# Exploring a minibinder's interface with a bacterial PAS domain

The target is a bacterial PAS domain-containing protein.

Target sequence: MNPHKVTERTPMANDKTIDYALLHAFMDSLKDPFLFVDTNHIIRYMNKTARNHFKDGANLLNRSLLDCHNEHSRKIIIENLEAFKNGEDERLIHNTEKKRLFMRAVRDADGQLIGYYERYEPPQPGIRLGNISAAKTED

Starting binder sequence: MSSSESDDREFAEIVAEMRKASDSELRLFGSIAAAMGRHMSEEEKRLALEYLPEVRKALREQRQ

Modelled complex:
Amino acid sequence: MNPHKVTERTPMANDKTIDYALLHAFMDSLKDPFLFVDTNHIIRYMNKTARNHFKDGANLLNRSLLDCHNEHSRKIIIENLEAFKNGEDERLIHNTEKKRLFMRAVRDADGQLIGYYERYEPPQPGIRLGNISAAKTED
Amino acid sequence: MSSSESDDREFAEIVAEMRKASDSELRLFGSIAAAMGRHMSEEEKRLALEYLPEVRKALREQRQ
């Protein structure tokens, strides 16, 4: 006899089980898009900001992130994941006068790489755009 | 001042509990929270800490 089901996602009201709605509400309160991708490049979680931000965002869950990018970007994403497998935790992937984006590794409690997300930062005053091709400046 | 160091310790403790949960979704969010931790704003950390004690309580009750 199997005493429990492992697929439950809808806790009863006043149940002592964890209320995932509150956890998702916190993630939806973030002003930046949040998108978690596993080590096979499959999108496994998106907050509301991400669904509204990305083209066709409502249909991206469980699809490959690589399919949303051209060959150049795919190569960078793949290389950065390899760097994370070798112990790096973050790589700069976009640096413009309007924003900075990083790929950032996510590791489980045992330290195993389980995926990554994009971390947003505002541009830094006075930082030269250095060794990357400068992105087009936009108002 | 006081909010960053004390909040960081409390946040890390709750996240460590989530990462040991039997539920795989809790483990995933615990690992995401661990990755985000130092880059969250102080307001975001305070808000997250309001949700995470309910998680800790539920985890403790599941161990019975």

All structures and binding effects described here are model predictions, and experiments might show something different.

## Helix 2 and the loop that follows

The first mutant of the binder was M36E/M40I/E61D. M36 in helix 2 had rested against target Y117 and M40 in the next loop against target F26, while E61 in helix 3 had no stable partner. The mutant was predicted to bind far worse than the starting design, with no reliable placement on the target. A charge beside an aromatic ring may have been costly, though the three replacements could not be separated.

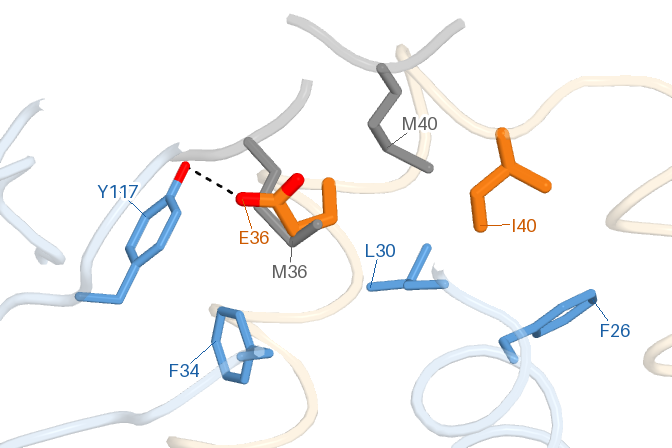
M36E and M40I near target F26, L30, F34 and Y117, with old side chains in gray, new ones in orange and target residues in blue. Each close-up shows one of several predicted models, with close polar atoms joined by dashes; the text counts only contacts that most of the models share.

E25F/L26Y/I32V altered helix 2, where E25 and L26 had both touched target Y20 and I32 had lain against target F34 and F36. These replacements were predicted to weaken binding greatly, leaving the arrangement of the complex uncertain. Two rings might have crowded Y20, or the shorter valine might have left a gap beside the phenylalanines.

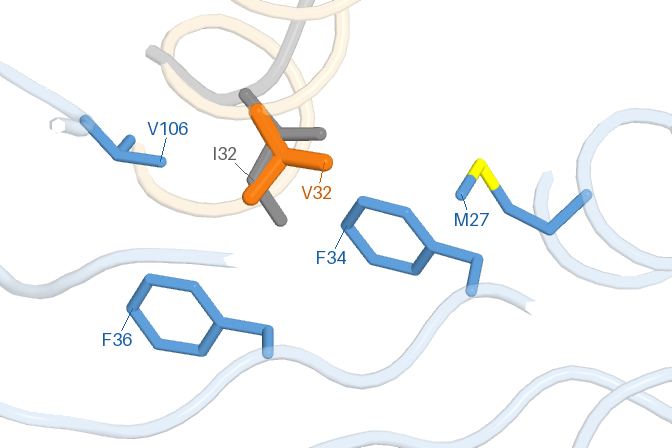
I32V with target M27, F34, F36 and V106.

A34H replaced a helix 2 alanine that made no consistent target contact. The mutant was about equal by the score and was not kept. The histidine found no partner either, suggesting that this position had room to spare but little to offer.

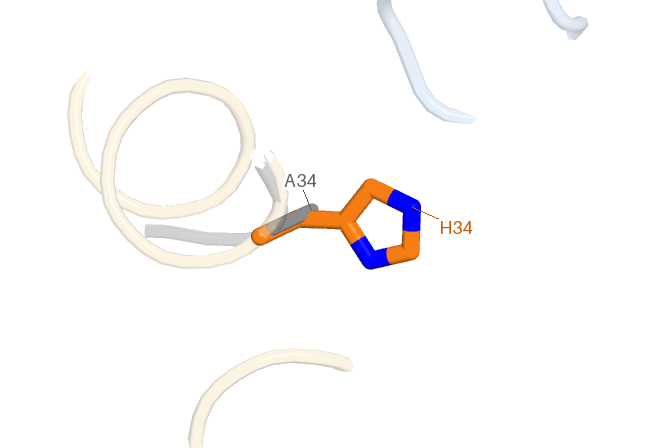
A34H, with no target residue near enough to draw.

H39K changed a loop histidine that had leaned on target R104 and R119 and hydrogen-bonded to R119. Predicted binding was far worse, and no dependable complex emerged. Histidine is usually neutral and can accept a hydrogen bond from arginine, whereas lysine probably brought an unwelcome positive charge to both arginines.

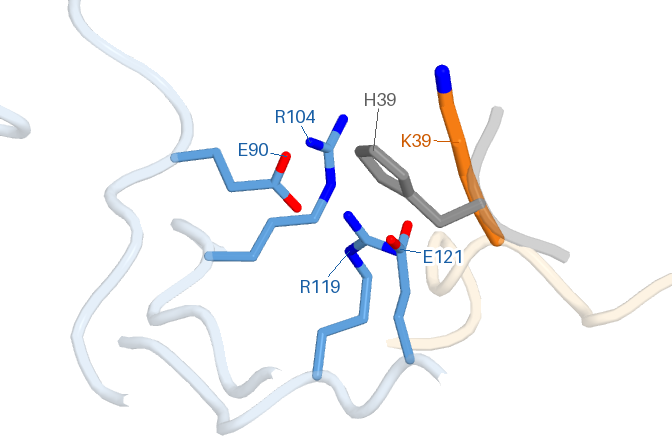
H39K among target E90, R104, R119 and E121.

E25K/M36E/H39D replaced the binder's contacts with target Y20, Y117 and the R104/R119 pair, respectively. It was far inferior by the score, with no clear binding mode, so the starting design remained the running best. Aspartate might seem suited to arginines, but target E90 and E121 also lay nearby. Any effect of its charge was confounded by the other two replacements.

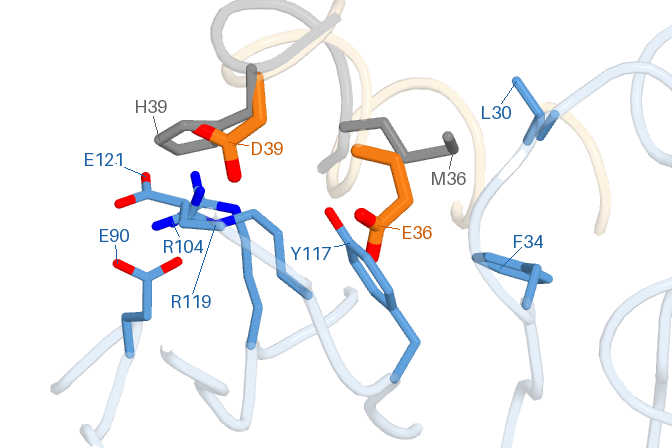
M36E and H39D overlaid on the earlier design's pose, near target F34, R104, Y117 and R119.

## Helix 3 and the contacts along helix 2

A58Q/L59I/E61A changed three helix 3 residues, none in steady contact with the target. This mutant was predicted to bind better and became the running best. Q58 lay against target I18 and hydrogen-bonded to the backbone of target D19, while I59 and A61 only grazed target I18 and K16, respectively. Binder Q62 gained a hydrogen bond to the K16 backbone, although binder L26 lost touch with Y20. The group seems to have engaged the target's N-terminal loop, whose exposed backbone suits glutamine's amide.

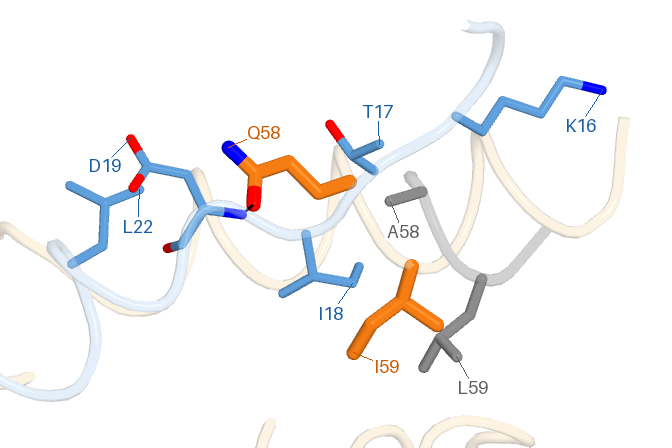
A58Q and L59I beside target K16, I18, D19 and L22.

In F29Y/A35L/E43Q, the original F29 had nestled among target L23, H24, M27 and Y45. A35 had touched target V106 and formed a backbone hydrogen bond with target R104, while E43 had no regular partner. The mutant was predicted to bind much worse than the running best and could not be placed with confidence. The tyrosine hydroxyl may have suited its largely nonpolar site poorly, or leucine may have been too bulky against the target's strand.

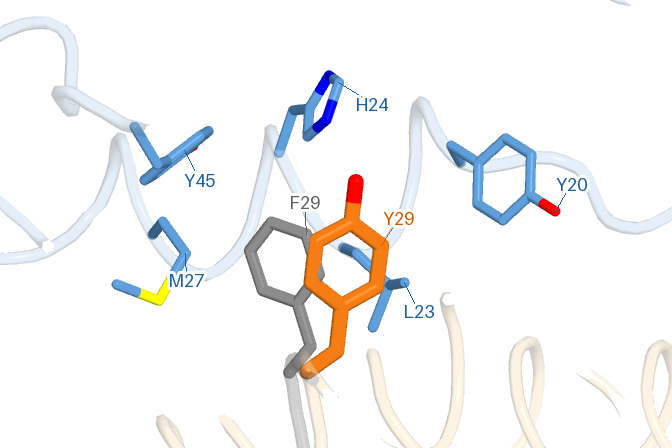
F29Y overlaid on the earlier design's pose, among target L23, H24, M27 and Y45.

E25Q/L28A/Q64N involved E25 against target Y20, L28 against target F36, and the terminal Q64, which only brushed target K16. By the score it was far inferior, and its position on the target was unresolved. Trimming leucine to alanine plausibly removed useful hydrophobic contact with F36, although that replacement was never tested alone.

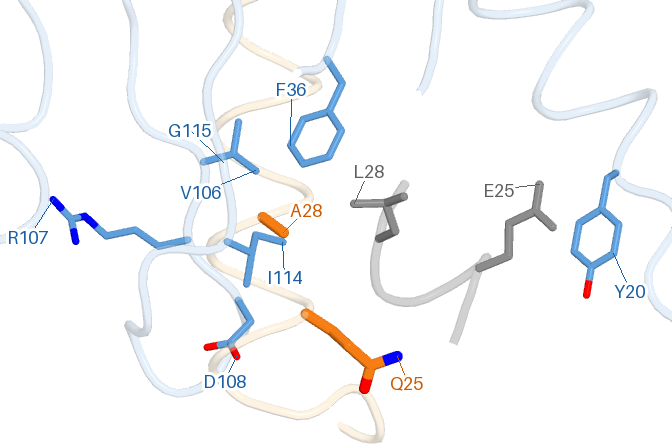
E25Q and L28A overlaid on the earlier design's pose, near target Y20, F36, V106 and I114.

E25R/A35L/Q62I replaced E25 at target Y20, A35 at target R104 and V106, and Q62, which had touched target I18 and bonded to the K16 backbone. The combination was predicted to weaken binding sharply and gave no trustworthy complex. Both mutants containing A35L had now fared badly, consistent with limited space there. However, isoleucine at 62 also lacked glutamine's hydrogen-bonding side chain.

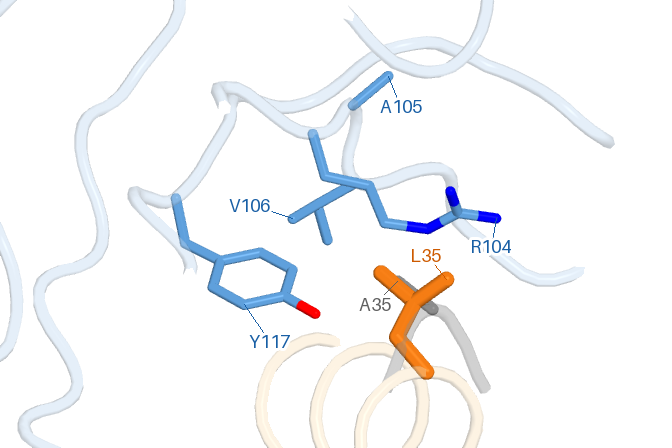
A35L facing target R104, A105, V106 and Y117.

## Around the edges of the interface

D23W replaced the loop aspartate just before helix 2, which had touched and hydrogen-bonded to target Y20. This mutant was predicted to bind far worse, without a convincing placement. Tryptophan probably could not reproduce the compact polar contact. Aspartate also often caps the start of a helix, so the binder's own shape may have suffered.

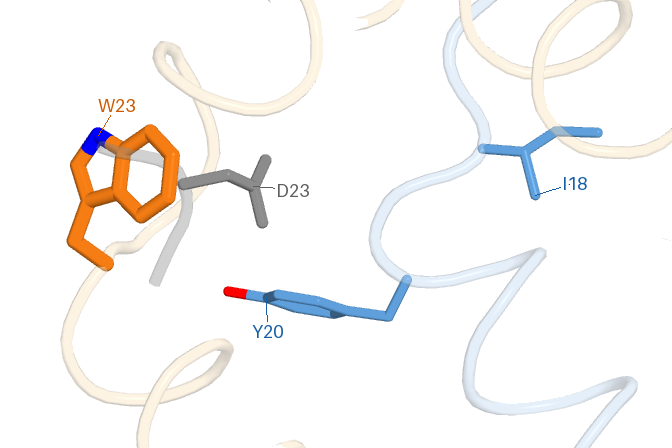
D23W beside target I18 and Y20.

M18E/I32V/E44Q touched all three helices. M18 had just reached target L23, I32 had met target F34 and F36, and E44 had rested on target L30 near the like-charged target D32. The mutant proved far inferior by the score, with no well-defined complex. Any relief of repulsion at 44 was evidently insufficient. I32V had appeared in two poor mutants, hinting that the full isoleucine mattered without proving it.

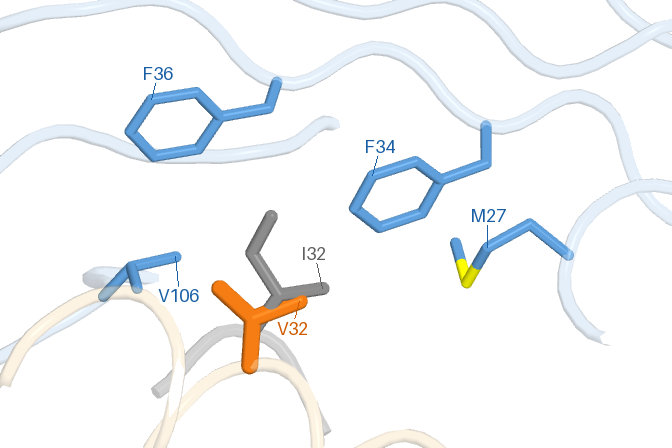
I32V overlaid on the earlier design's pose, with target M27, F34, F36 and V106.

R19K/Q58A/Q62R changed three hydrogen-bonding residues. R19 in helix 1 had bonded to the backbone of target R107 and D108 and touched A109, while Q58 and Q62 had held target I18 and the neighboring backbone. Predicted binding became much worse, and the model found no reliable arrangement. Lysine keeps arginine's charge but lacks its broad hydrogen-bonding group, and alanine has no polar side chain, so contacts with two target loops may have weakened together.

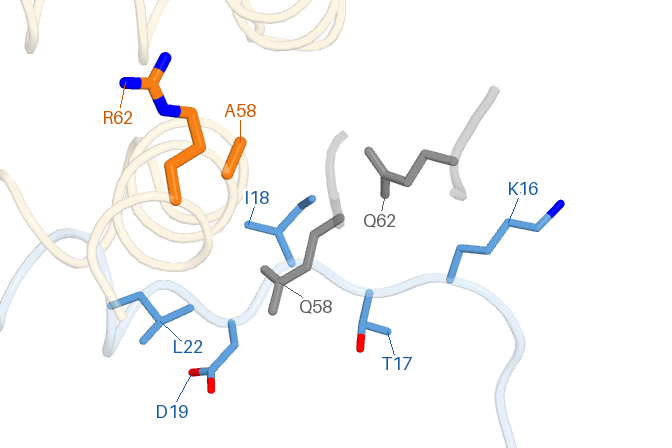
Q58A and Q62R overlaid on the earlier design's pose, along target K16, I18 and D19.

A48R replaced a helix 3 alanine that had sat against target F26. It was predicted to weaken binding severely, leaving the binder without a clear position. Where a methyl group already reaches an aromatic ring, a long, charged side chain probably has too little room.

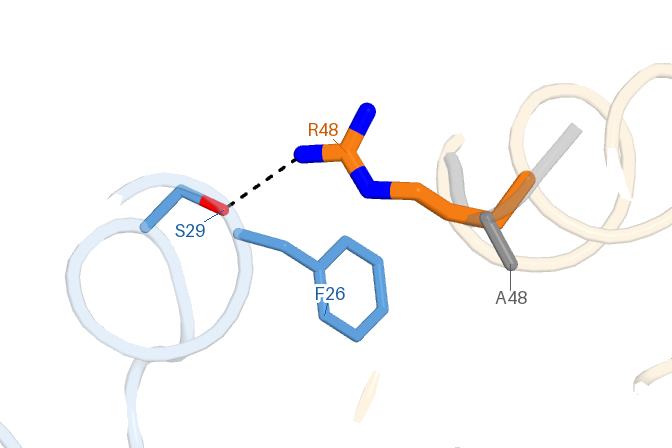
A48R next to target F26 and S29.

In D23S/Y51A/Q64S, D23 had bonded to target Y20, Y51 in helix 3 had covered target A25 and F26, and Q64 had skimmed target K16. The mutant was predicted to bind worse. S23 kept a hydrogen bond to Y20 and binder L26 regained contact with that ring, but A51 touched target L22 in place of A25 and F26, and S64 had no lasting contact. Losing the tyrosine's broad surface was a plausible cost. The serine's bond suggested that another small polar residue could serve at 23.

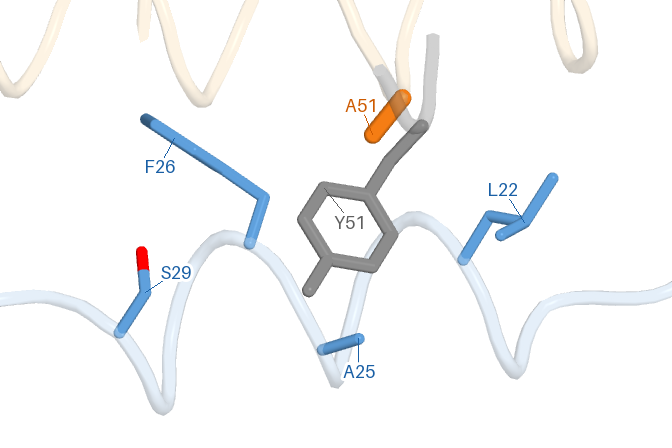
Y51A with target L22, A25, F26 and S29.

E44R reversed the charge of the helix 3 glutamate that had lain on target L30 near target D32. The mutant was far inferior by the score and yielded no credible complex. The earlier contacts did not explain this, since arginine should have complemented D32. Nearby target K31 may have repelled it.

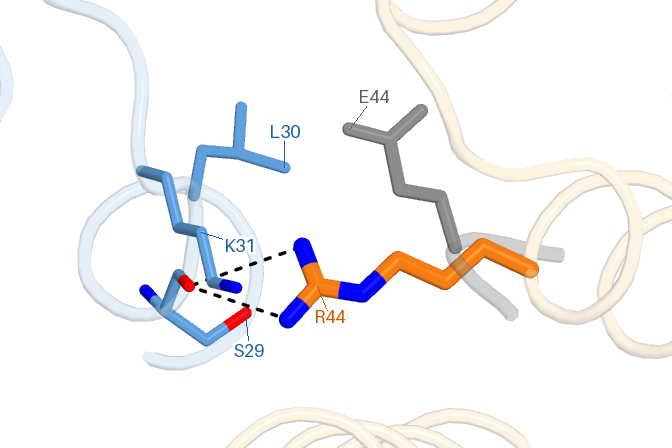
E44R near target S29, L30 and K31.

## Against the target's helix, loop and strands

E25I replaced the helix 2 glutamate that had rested on target Y20. This replacement was predicted to strengthen binding, and the mutant became the running best. I25 still met Y20, while binder M36 gained contact with target L30 and binder L52 with target F26. A compact hydrophobic side chain probably suited the ring better than a carboxylate. Phenylalanine, lysine, glutamine and arginine had been tried here only alongside other replacements, so their individual effects remained unknown.

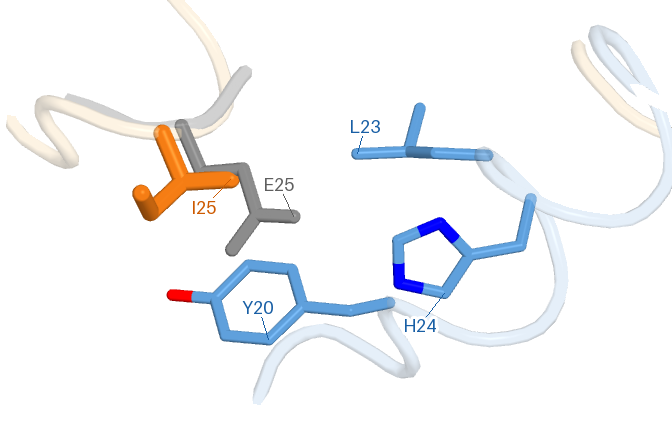
E25I beside target Y20, L23 and H24.

Q62A shortened the glutamine that had touched target K16 and I18 and bonded to the K16 backbone. The mutant was predicted to bind worse than the running best. A62 made only glancing contact with K16, and the contacts of binder Q58 with I18 and binder L52 with F26 disappeared. Glutamine therefore seemed to help seat helix 3, which also fit the poor results of mutants carrying isoleucine or arginine here.

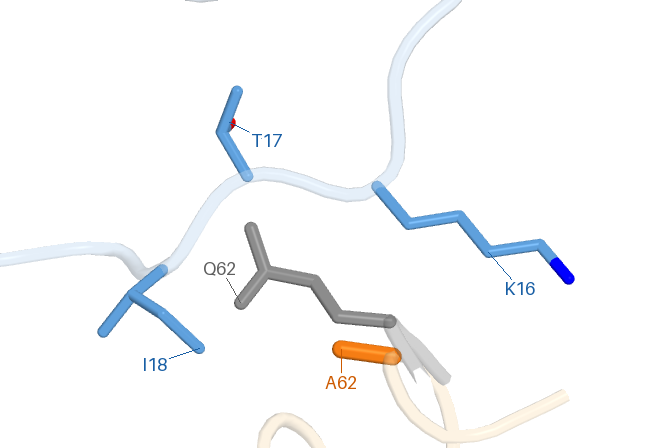
Q62A beside target K16, T17 and I18.

S31A/A33F/A35S altered helix 2. S31 had bonded to the backbone of target R107, A33 had scarcely reached target F26, and A35 had met target R104 and V106. The mutant was superior by the score and became the running best.

F33 lay against target L23, F26 and M27. S35 kept the alanine's contacts and added hydrogen bonds with target R104, A105 and Y117, while A31 lost the serine's bond and only brushed its surroundings. Binder L47 gained target F26, but binder L26, F29 and M36 lost target L23, M27 and L30, respectively. Phenylalanine may have filled a hydrophobic gap, and serine may have added polar contacts where leucine seemed too large, but none of the three replacements was tested alone.

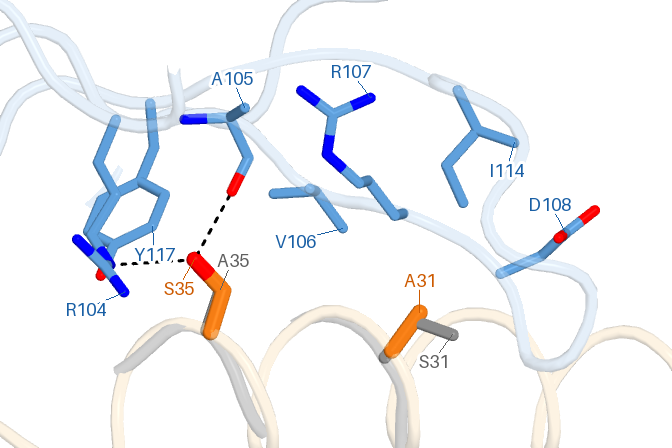
A35S and S31A along target R104, A105, V106, R107 and Y117.

## What the predictions favor for this target

The best design overall carried E25I/S31A/A33F/A35S/A58Q/L59I/E61A. It was predicted to bind far better than the starting design, with a confidently modelled interface.

Final binder sequence: MSSSESDDREFAEIVAEMRKASDSILRLFGAIFASMGRHMSEEEKRLALEYLPEVRKQIRAQRQ

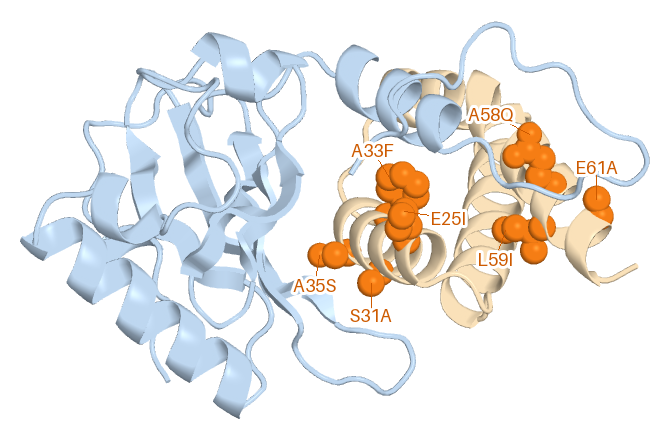
The final complex, with the target in pale blue, the binder in pale orange and side chains that differ from the start as orange spheres.

The predictions favor a hydrophobic center. Binder I25 meets target Y20, F29 and F33 lie along the target's helix, and L28, I32 and M36 cover target F36, F34 and Y117. Binder M40, L47, a small A48 and an aromatic Y51 gather around target F26.

Around that center, they favor well-placed hydrogen bonds: small polar residues at binder 23 and 35, histidine at 39 facing the target's arginines, and R19, Q58 and Q62 reaching the backbone of target loops. The evidence is firmest for positions 23, 25, 39, 44, 48 and 62, where single replacements changed predicted binding.

The predictions argue against bulk at 23 and 48, positive charge at 39 and 44, and shortening Q62. More tentatively, because these came only in combinations, they discourage leucine at 35, glutamate at 36 and smaller side chains at 28, 32 and 51.